The target is a discoidin domain-containing protein from a Chitinophagaceae bacterium.

Target sequence: MSKSSQFLGFSGDDLEATIDLGKILTLNNISLHVFEQTASWIYRPGFASFYTSENGKDFQLLGNVINNESGRHLLYKIEKQANTRYIKIIAKNAGTIADGNPGAGNKAWLFVDEIEVN

Starting minibinder sequence: QTERVVSFTLTASNDDDDPDTVSVRAPYRDDDDDDGEYRYEVPRPHRGLSGRFFIFIEVRRGNIRIRFEAPDDQ

Folding the sequences together gives this model.
């Protein structure tokens, strides 16, 4: 069951999130939880990119994640150890909905509810 | 007592509009093994959203969780 009151929606917008952990820590994984419900024009991001930085200026790509699983509740997760202070997550909006899909020609929604760093 | 600050910056962006950015800070005390949950109301409507939303930041040793919620419908 969709819980739309628990999601933040981005209409045609990409999400960029930056976390300053306050000091350098050893991390093991970073994840972004999203929602897809195409009948409501809510589409998963095309990919999520995860970055780290020790100084907040020079970001290194930790990895890109694609999720092709079926279902409405989708996790974009990178499991890679890093020693870092700053984290950046970019989730690329699906953009203009392609022909043959619900809502074709309109901007897709990107719904997110949770970011986790361990 | 030592204090550490966890900061979260969220940006919505596209090719046509100026980016829309919000930042929040969650103080965290390293000398206290207890963790915290910090709740921030963001009063400005985001594009494509109706109304306000909340950012919840949970800071625990070795774990940070950030959740987004709209106000409950009461």
């Amino acid at each position: 069951m969709s819980k739309s009151s628990q999601f933040l929606g981005f209409s045609g917008d990409d999400l960029e999130a930056t976390i300053d952990l306050g000091k350098i820590l050893t991390l093991n994984n970073i994840s972004l939880h999203v929602f897809e419900q195409t009948a409501s024009w809510i589409y998963r991001p095309g990919f999520a990119s995860f970055y780290t930085s020790e100084n907040g200026k020079d970001f290194q790509l930790l990895g890109n994640v694609i999720n092709n699983e079926s279902g409405r509740h989708l996790l974009y997760k990178i499991e890679k150890q890093a020693n870092t202070r700053y984290i950046k997550i970019i989730a690329k909006n699906a953009g203009t909905i392609a022909d043959g899909n619900p809502g074709a020609g309109n901007k897709a929604w990107l719904f997110v509810d949770e970011i986790e760093v361990n | 007592q030592t204090e550490r600050v966890v900061s979260f910056t969220l940006t919505a962006s596209n090719d046509d509009d100026d980016p829309d950015t919000v930042s929040v800070r969650a103080p965290y005390r390293d000398d206290d093994d207890d963790d915290g949950e910090y709740r921030y109301e963001v009063p400005r409507p985001h594009r494509g959203l109706s109304g306000r939303f909340f950012i919840f930041i949970e800071v625990r040793r070795g774990n940070i969780r950030i959740r987004f919620e709209a106000p409950d419908d009461q």

Every structure and binding outcome described here was computed, and none was measured in an experiment.

The first trial made the binder edits Arg4→Leu/Leu49→Val/Ile64→Val, and computed binding went down sharply. Arg4, in the binder's first strand, had hydrogen-bonded to the backbone of target Leu21 and lain against Gly22 and Lys23, whereas leucine only touched Leu21. Val49 kept a contact with target Leu8, but the shorter Val64 no longer reached target Leu21. The first strand's backbone pairing also shifted, and binder Phe8 lost target Ile19 and Ile115, suggesting a less well-seated strand. The starting sequence remained the working design.

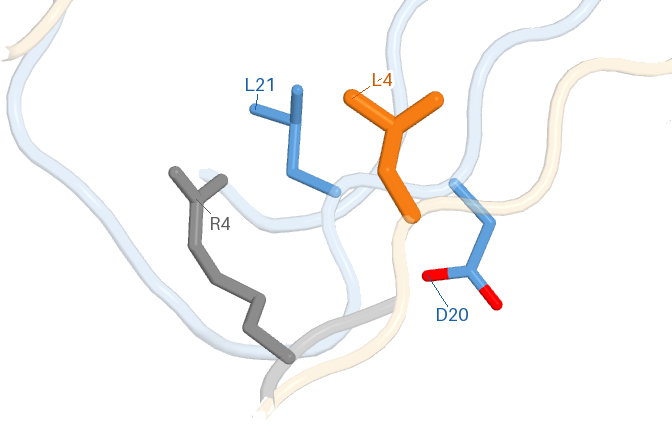
Arg4→Leu near target Asp20 and Leu21, with the old binder laid onto the new pose, the old side chain gray, the new one orange and target residues blue. Each close-up shows one of several predicted models, with close polar atoms joined by dashes; the description keeps to bonds found in a majority of the models.

Ser13→Tyr/Ile66→His/Phe68→Tyr was predicted to be severely damaging and was dropped. No reliable pose emerged. In the binder's fifth strand, Ile66 had rested on target Ile19, and Phe68 on target Leu8, Val112 and Asp113. Putting polar groups into these largely hydrophobic contacts may have been costly, though the loop edit at position 13 could also have contributed.

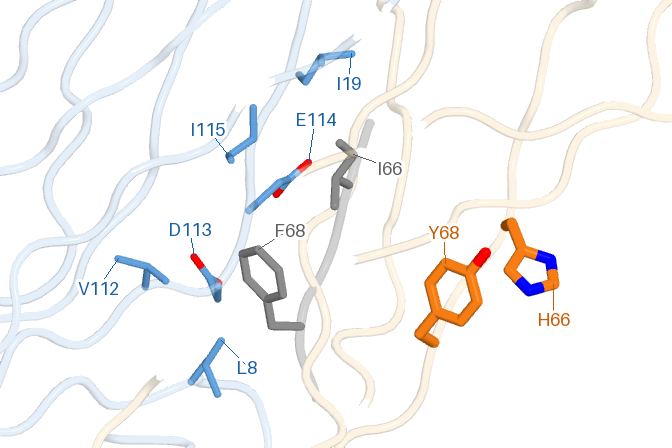
Phe68→Tyr and Ile66→His laid onto the earlier pose, with target Leu8, Ile19 and Val112 to Ile115.

Phe8→Ile/Ile64→Met/Phe68→Trp was predicted to be neutral, leaving the working design unchanged. Ile8 retained only target Ile19 of the three residues that phenylalanine had touched, giving up Ala17 and Ile115. Met64 reproduced the old contacts. The larger Trp68 added target Phe7 and Ile115 and a hydrogen bond to the Val112 backbone, so a gain at one aromatic site may have offset a loss at the other.

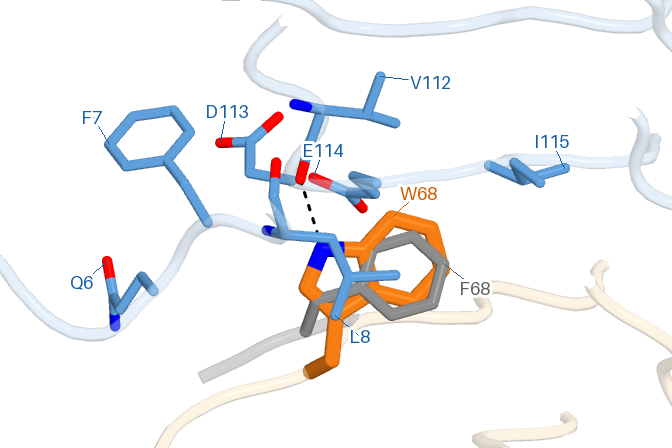
Phe68→Trp among target Gln6 to Leu8 and Val112 to Ile115.

For Phe8→Tyr/Thr11→Ile/Asp30→Glu/Arg47→Gly, the predicted effect was strongly negative, and the edits were discarded. The complex could not be modelled with confidence. Binder Thr11 had paired through its backbone with target Glu16, while Asp30 and Arg47 had formed salt bridges with target Lys23 and Asp13, respectively. Glycine cannot make such a bridge, and Tyr8 brought a hydroxyl to a hydrophobic site, but no single cause could be isolated.

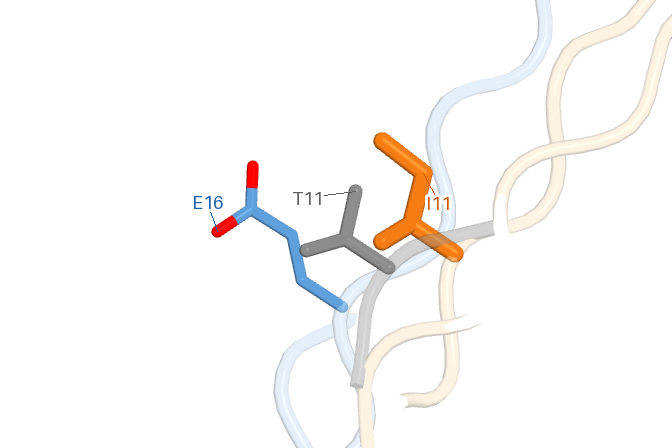
Thr11→Ile laid onto the earlier pose beside target Glu16.

Computed binding also fell steeply with Ala12→Arg/Gly62→Asn/Arg65→Ser, which was set aside. With no dependable pose, only the old contacts offered clues. Binder Ala12 had sat against target Phe10 and Asp13, perhaps with little room for arginine, and Gly62 had only grazed the target. Arg65 had bridged target Glu114 and Glu116, an acidic pair whose charge serine cannot complement.

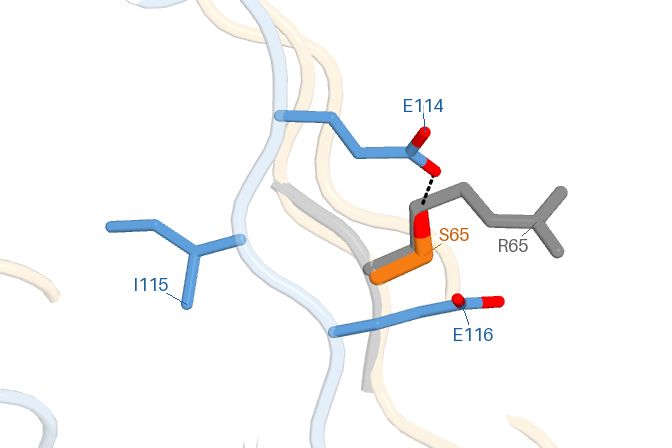
Arg65→Ser near target Glu114, Ile115 and Glu116.

Arg4→Phe/Ser13→Arg/Ala70→Pro was predicted to be beneficial and became the working design. Phe4 lay against target Lys23, removing a close approach of two positive charges. Arg13 kept serine's backbone hydrogen bond to target Asp14 and added a salt bridge to Glu16, while Pro70 touched target Gln6 where alanine had made no steady contact. Binder Val5, Tyr28 and Ser50 also gained hydrogen bonds to the target backbone. Better charge matching was a plausible reason for the improvement, although the three edits were not separated.

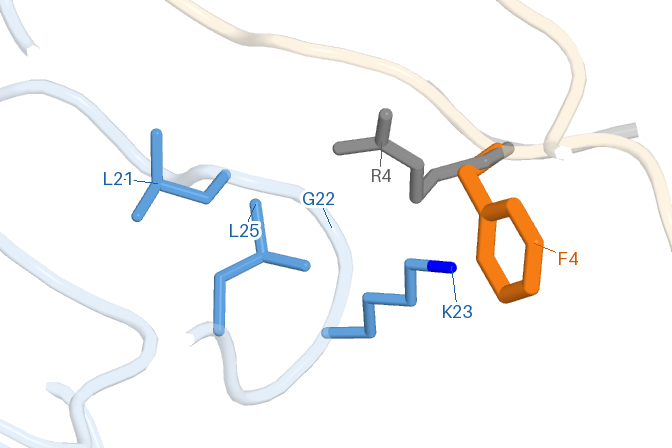
Arg4→Phe with target Leu21, Gly22, Lys23 and Leu25.

The next trial, Arg13→Met/Arg47→His/Gly48→Ala/Arg65→Ile, was computed to be highly unfavorable and was not kept. Its pose was too uncertain to interpret. The edits removed the binder charges facing target Glu16, Glu114 and Glu116, a likely cost on this acidic surface. They also altered the loop in which Gly48 had hydrogen-bonded to the backbone of target Ser11.

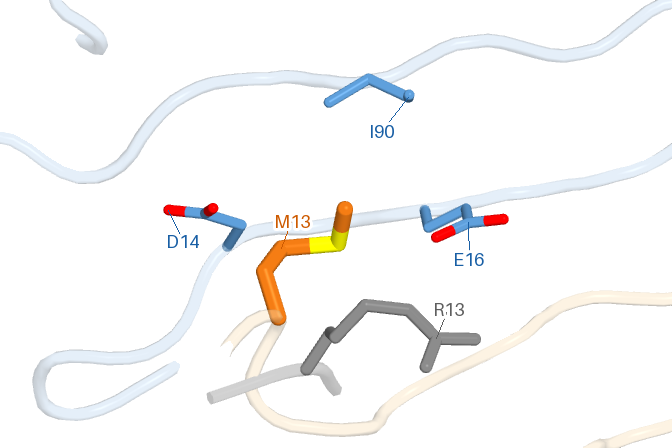
Arg13→Met with target Asp14, Glu16 and Ile90.

With Ala12→Tyr/Tyr28→Asp/Asn63→Arg/Phe68→Leu, computed binding went down, so the working design stood. Tyr12 scarcely reached target Phe10, and Asp28 lost tyrosine's hydrogen bond to the target Leu21 backbone. Arg63 made a salt bridge with target Glu116 but gave up Asn118. Leu68 preserved the backbone pairing and the contact with target Leu8, yet no longer covered Val112 and Asp113. The new salt bridge apparently did not compensate for these losses.

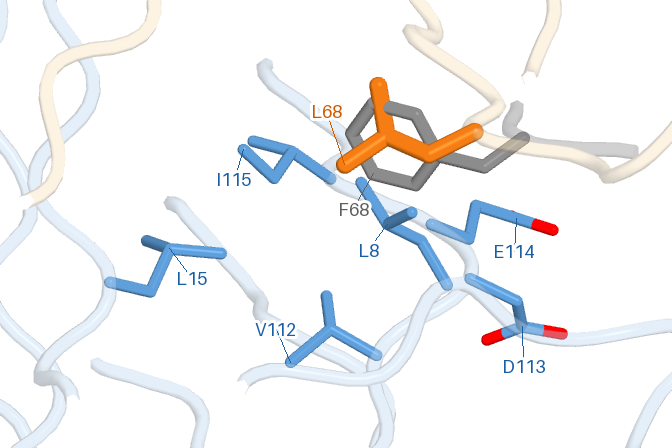
Phe68→Leu with target Leu8, Leu15 and Val112 to Ile115.

Ser7→Met/Tyr28→Gln/Asn63→Tyr/Phe68→Arg had a large negative predicted effect and was abandoned. No trustworthy pose was obtained. Binder Ser7 had paired with target Asp20 through its backbone, while Tyr28 had hydrogen-bonded to target Leu21, and Asn63 to target Glu116 and Asn118. Beyond disturbing these positions, the trial put a charge where the Phe68 ring had met target Leu8 and Val112, probably a poor match.

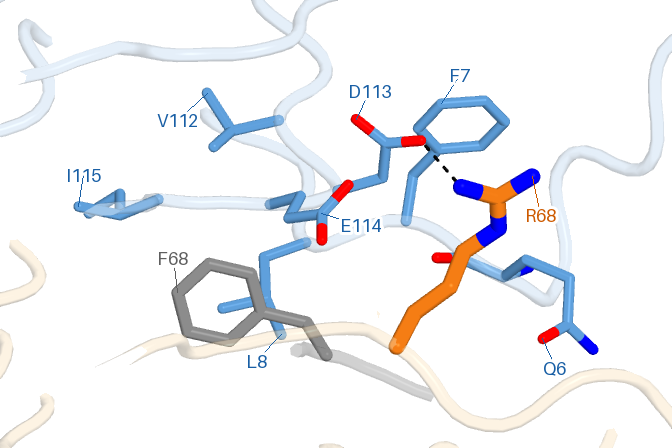
Phe68→Arg with target Gln6 to Leu8 and Val112 to Ile115.

Phe8→Ile/Arg47→His/Ile64→Met was predicted to be deleterious and was rejected. Ile8 again touched only target Ile19. His47 lost an already marginal contact with target Asp13, and Met64 gained one with target Leu21. The same Ile8 and Met64 had been tolerated alongside Trp68, consistent with tryptophan having compensated then, although the background and the His47 edit also differed.

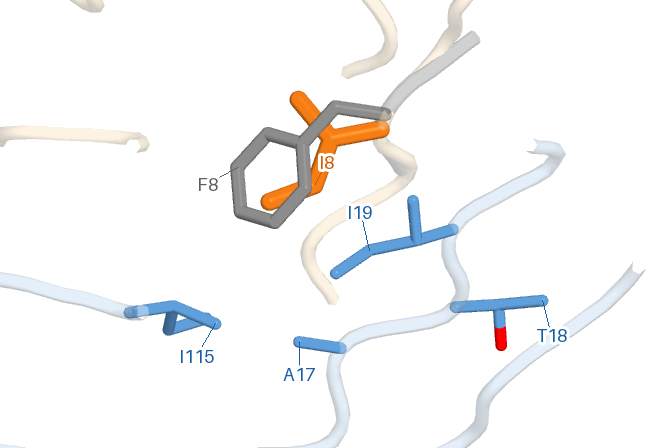
Phe8→Ile facing target Ala17, Thr18, Ile19 and Ile115.

Phe4→Arg/Phe8→Leu/Leu49→Phe/Glu69→Leu lowered computed binding and was also left behind. Arg4 restored the positive charge next to target Lys23, and Leu8 merely brushed target Ala17 to Ile19, losing Ile115. Phe49 touched the same target residues as leucine, Leu8 and Phe10, while position 69 had little contact to lose. Charge repulsion and poorer filling at position 8 were the likeliest explanations.

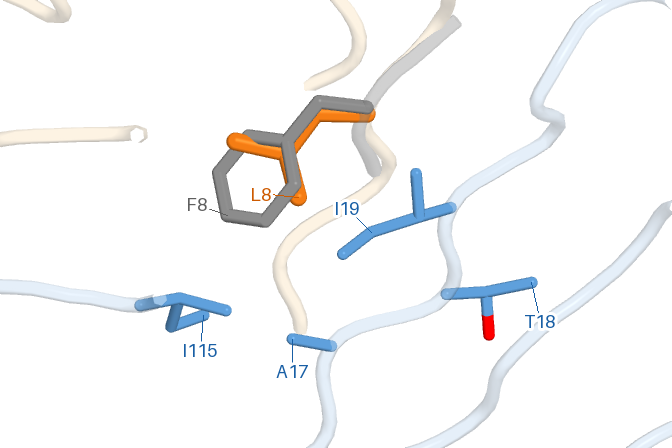
Phe8→Leu facing target Ala17, Thr18, Ile19 and Ile115.

Thr11→His/Arg65→Tyr/Phe68→Lys was computed to be very unfavorable, and the working design was retained. The variant had no credible pose. It replaced the threonine paired with target Glu16, removed the binder's salt bridges to target Glu114 and Glu116, and exchanged the ring on target Leu8 and Val112 for a flexible, charged chain. Any of these might have weakened the modelled interface.

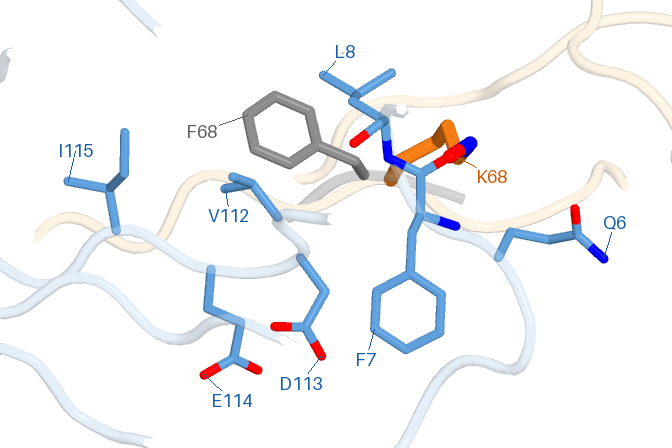
Phe68→Lys with target Gln6 to Leu8 and Val112 to Ile115.

The predicted effect of Ser7→Thr/Gly36→His/His46→Tyr/Leu49→Gln was positive, and all four edits entered the working design. Thr7 kept the backbone bond to target Asp20, and threonine generally suits a strand. In the binder's loop, Tyr46 reached target Phe10, which histidine had not steadily touched. Gln49 gave up Phe10 but stayed on target Leu8 and hydrogen-bonded to the Gly9 backbone. His36 made no steady contact. The new loop contacts may have outweighed the backbone hydrogen bonds lost by binder Gly48 and Ser50.

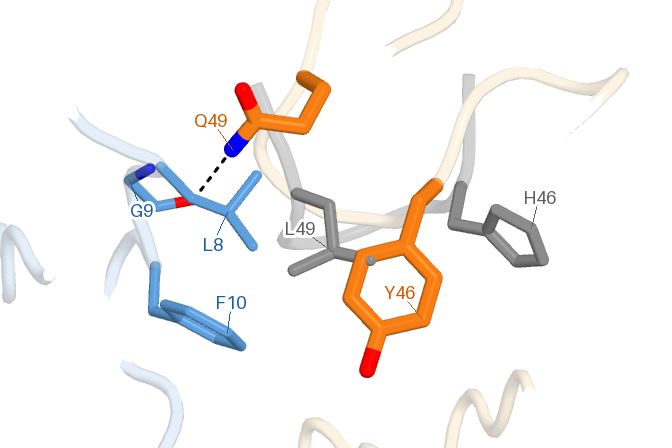
Leu49→Gln and His46→Tyr with target Leu8, Gly9 and Phe10, the old binder laid onto the new pose.

Phe4→Tyr/Arg13→Ala/Glu69→Tyr sent computed binding far down and was not carried forward. Tyr4 still lay against target Lys23, and Tyr69 gained a contact with target Gln6. Ala13, however, lost both the salt bridge to target Glu16 and the backbone bond to Asp14. That made position 13 the leading suspect, though it was not tested alone.

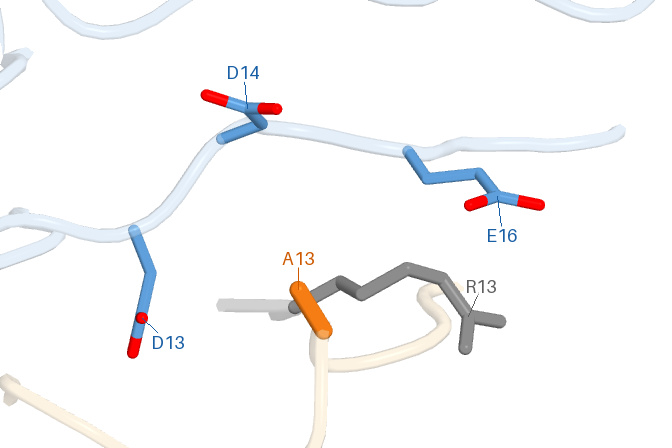
Arg13→Ala near target Asp13, Asp14 and Glu16.

Phe8→Pro/Gln49→Thr/Ile64→Glu/Glu69→Ile was predicted to be heavily damaging and was discarded. No pose could be assigned confidently. Proline removed the ring that had touched target Ala17, Ile19 and Ile115 and, lacking a backbone NH, could have disrupted the binder's first strand. Thr49 shortened the side chain that had reached target Gly9, and Glu64 put a charge at a hydrophobic position paired with target Val117.

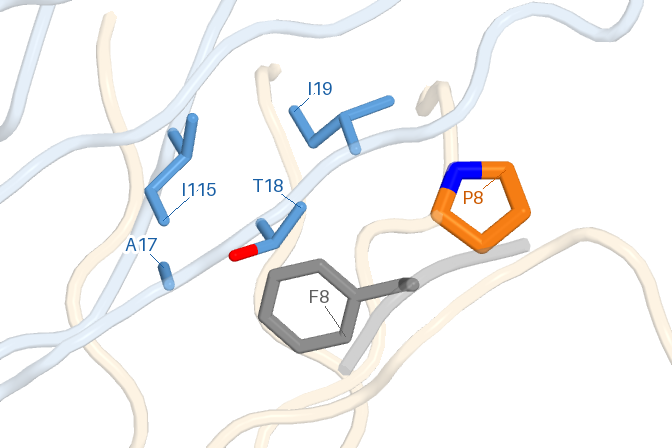
Phe8→Pro laid onto the earlier pose, with target Ala17, Thr18, Ile19 and Ile115.

Thr2→Arg/Val5→Thr/Val6→Ile/Arg44→Ser was predicted to be advantageous and became the working design. Thr5 kept the backbone bond to target Gly22, Ile6 remained only lightly in touch with target Ile19 to Leu21, and positions 2 and 44 had no steady contacts before or after. Elsewhere, binder Leu10, Thr11 and Tyr28 gained packing against target Ala17, Glu16 and Leu21, respectively, while Leu10 lost target Phe10 and Leu15, and Ala12 lost Phe10. The contacts did not clearly explain the gain.

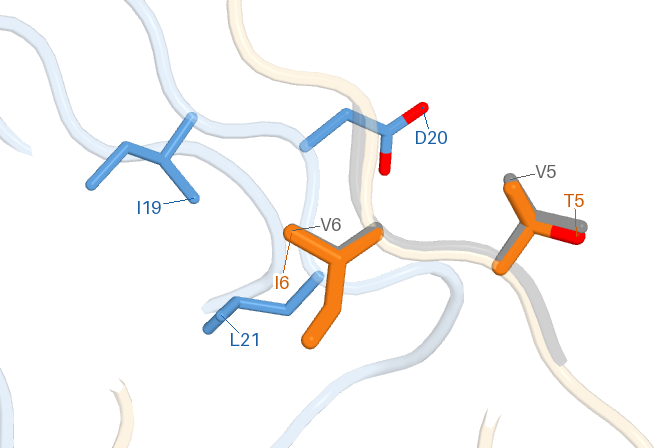
Val5→Thr and Val6→Ile beside target Ile19, Asp20 and Leu21.

That design was the best overall, with a confidently modelled interface and predicted binding far above that of the start.

Final sequence: QREFTITFTLTARNDDDDPDTVSVRAPYRDDDDDDHEYRYEVPSPYRGQSGRFFIFIEVRRGNIRIRFEPPDDQ

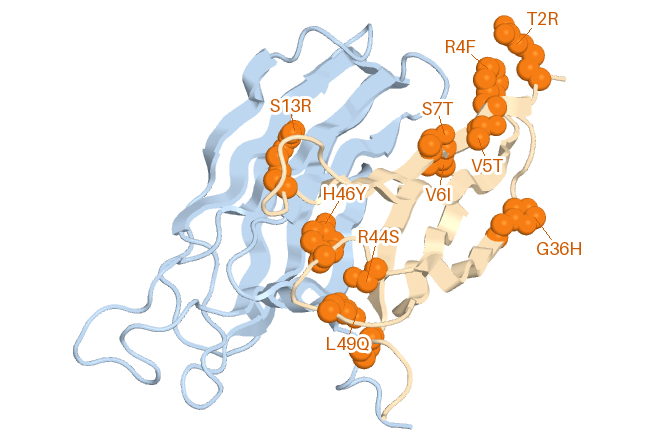
The whole final complex, with the target pale blue, the binder pale orange and side chains that differ from the start as orange spheres.

The predictions favored a binder that paired with two target strands: binder positions 5, 7, 9 and 11 along target Gly22 to Glu16, and positions 64, 66 and 68 along target Val117 to Asp113. Hydrophobic side chains supported this pairing, with Phe8 on target Ala17, Ile19 and Ile115, Ile66 on Ile115, and Phe68 on target Leu8 and Val112. Tryptophan at position 68 was tolerated in one combination.

Around this core, the favored binder had Arg13 facing target Glu16, Arg65 facing target Glu114, and Asn63 hydrogen-bonding to target Glu116. Its Phe4 and Asp30 met target Lys23, Tyr28 reached the target Leu21 backbone, and Tyr46 lay on target Phe10. The predictions argued against smaller side chains or proline at position 8, small or charged ones at 68, polar groups in the hydrophobic core, a positive charge beside target Lys23, and removal of Arg13 or Arg65. Because every trial combined several edits, these preferences were inferred from patterns across variants.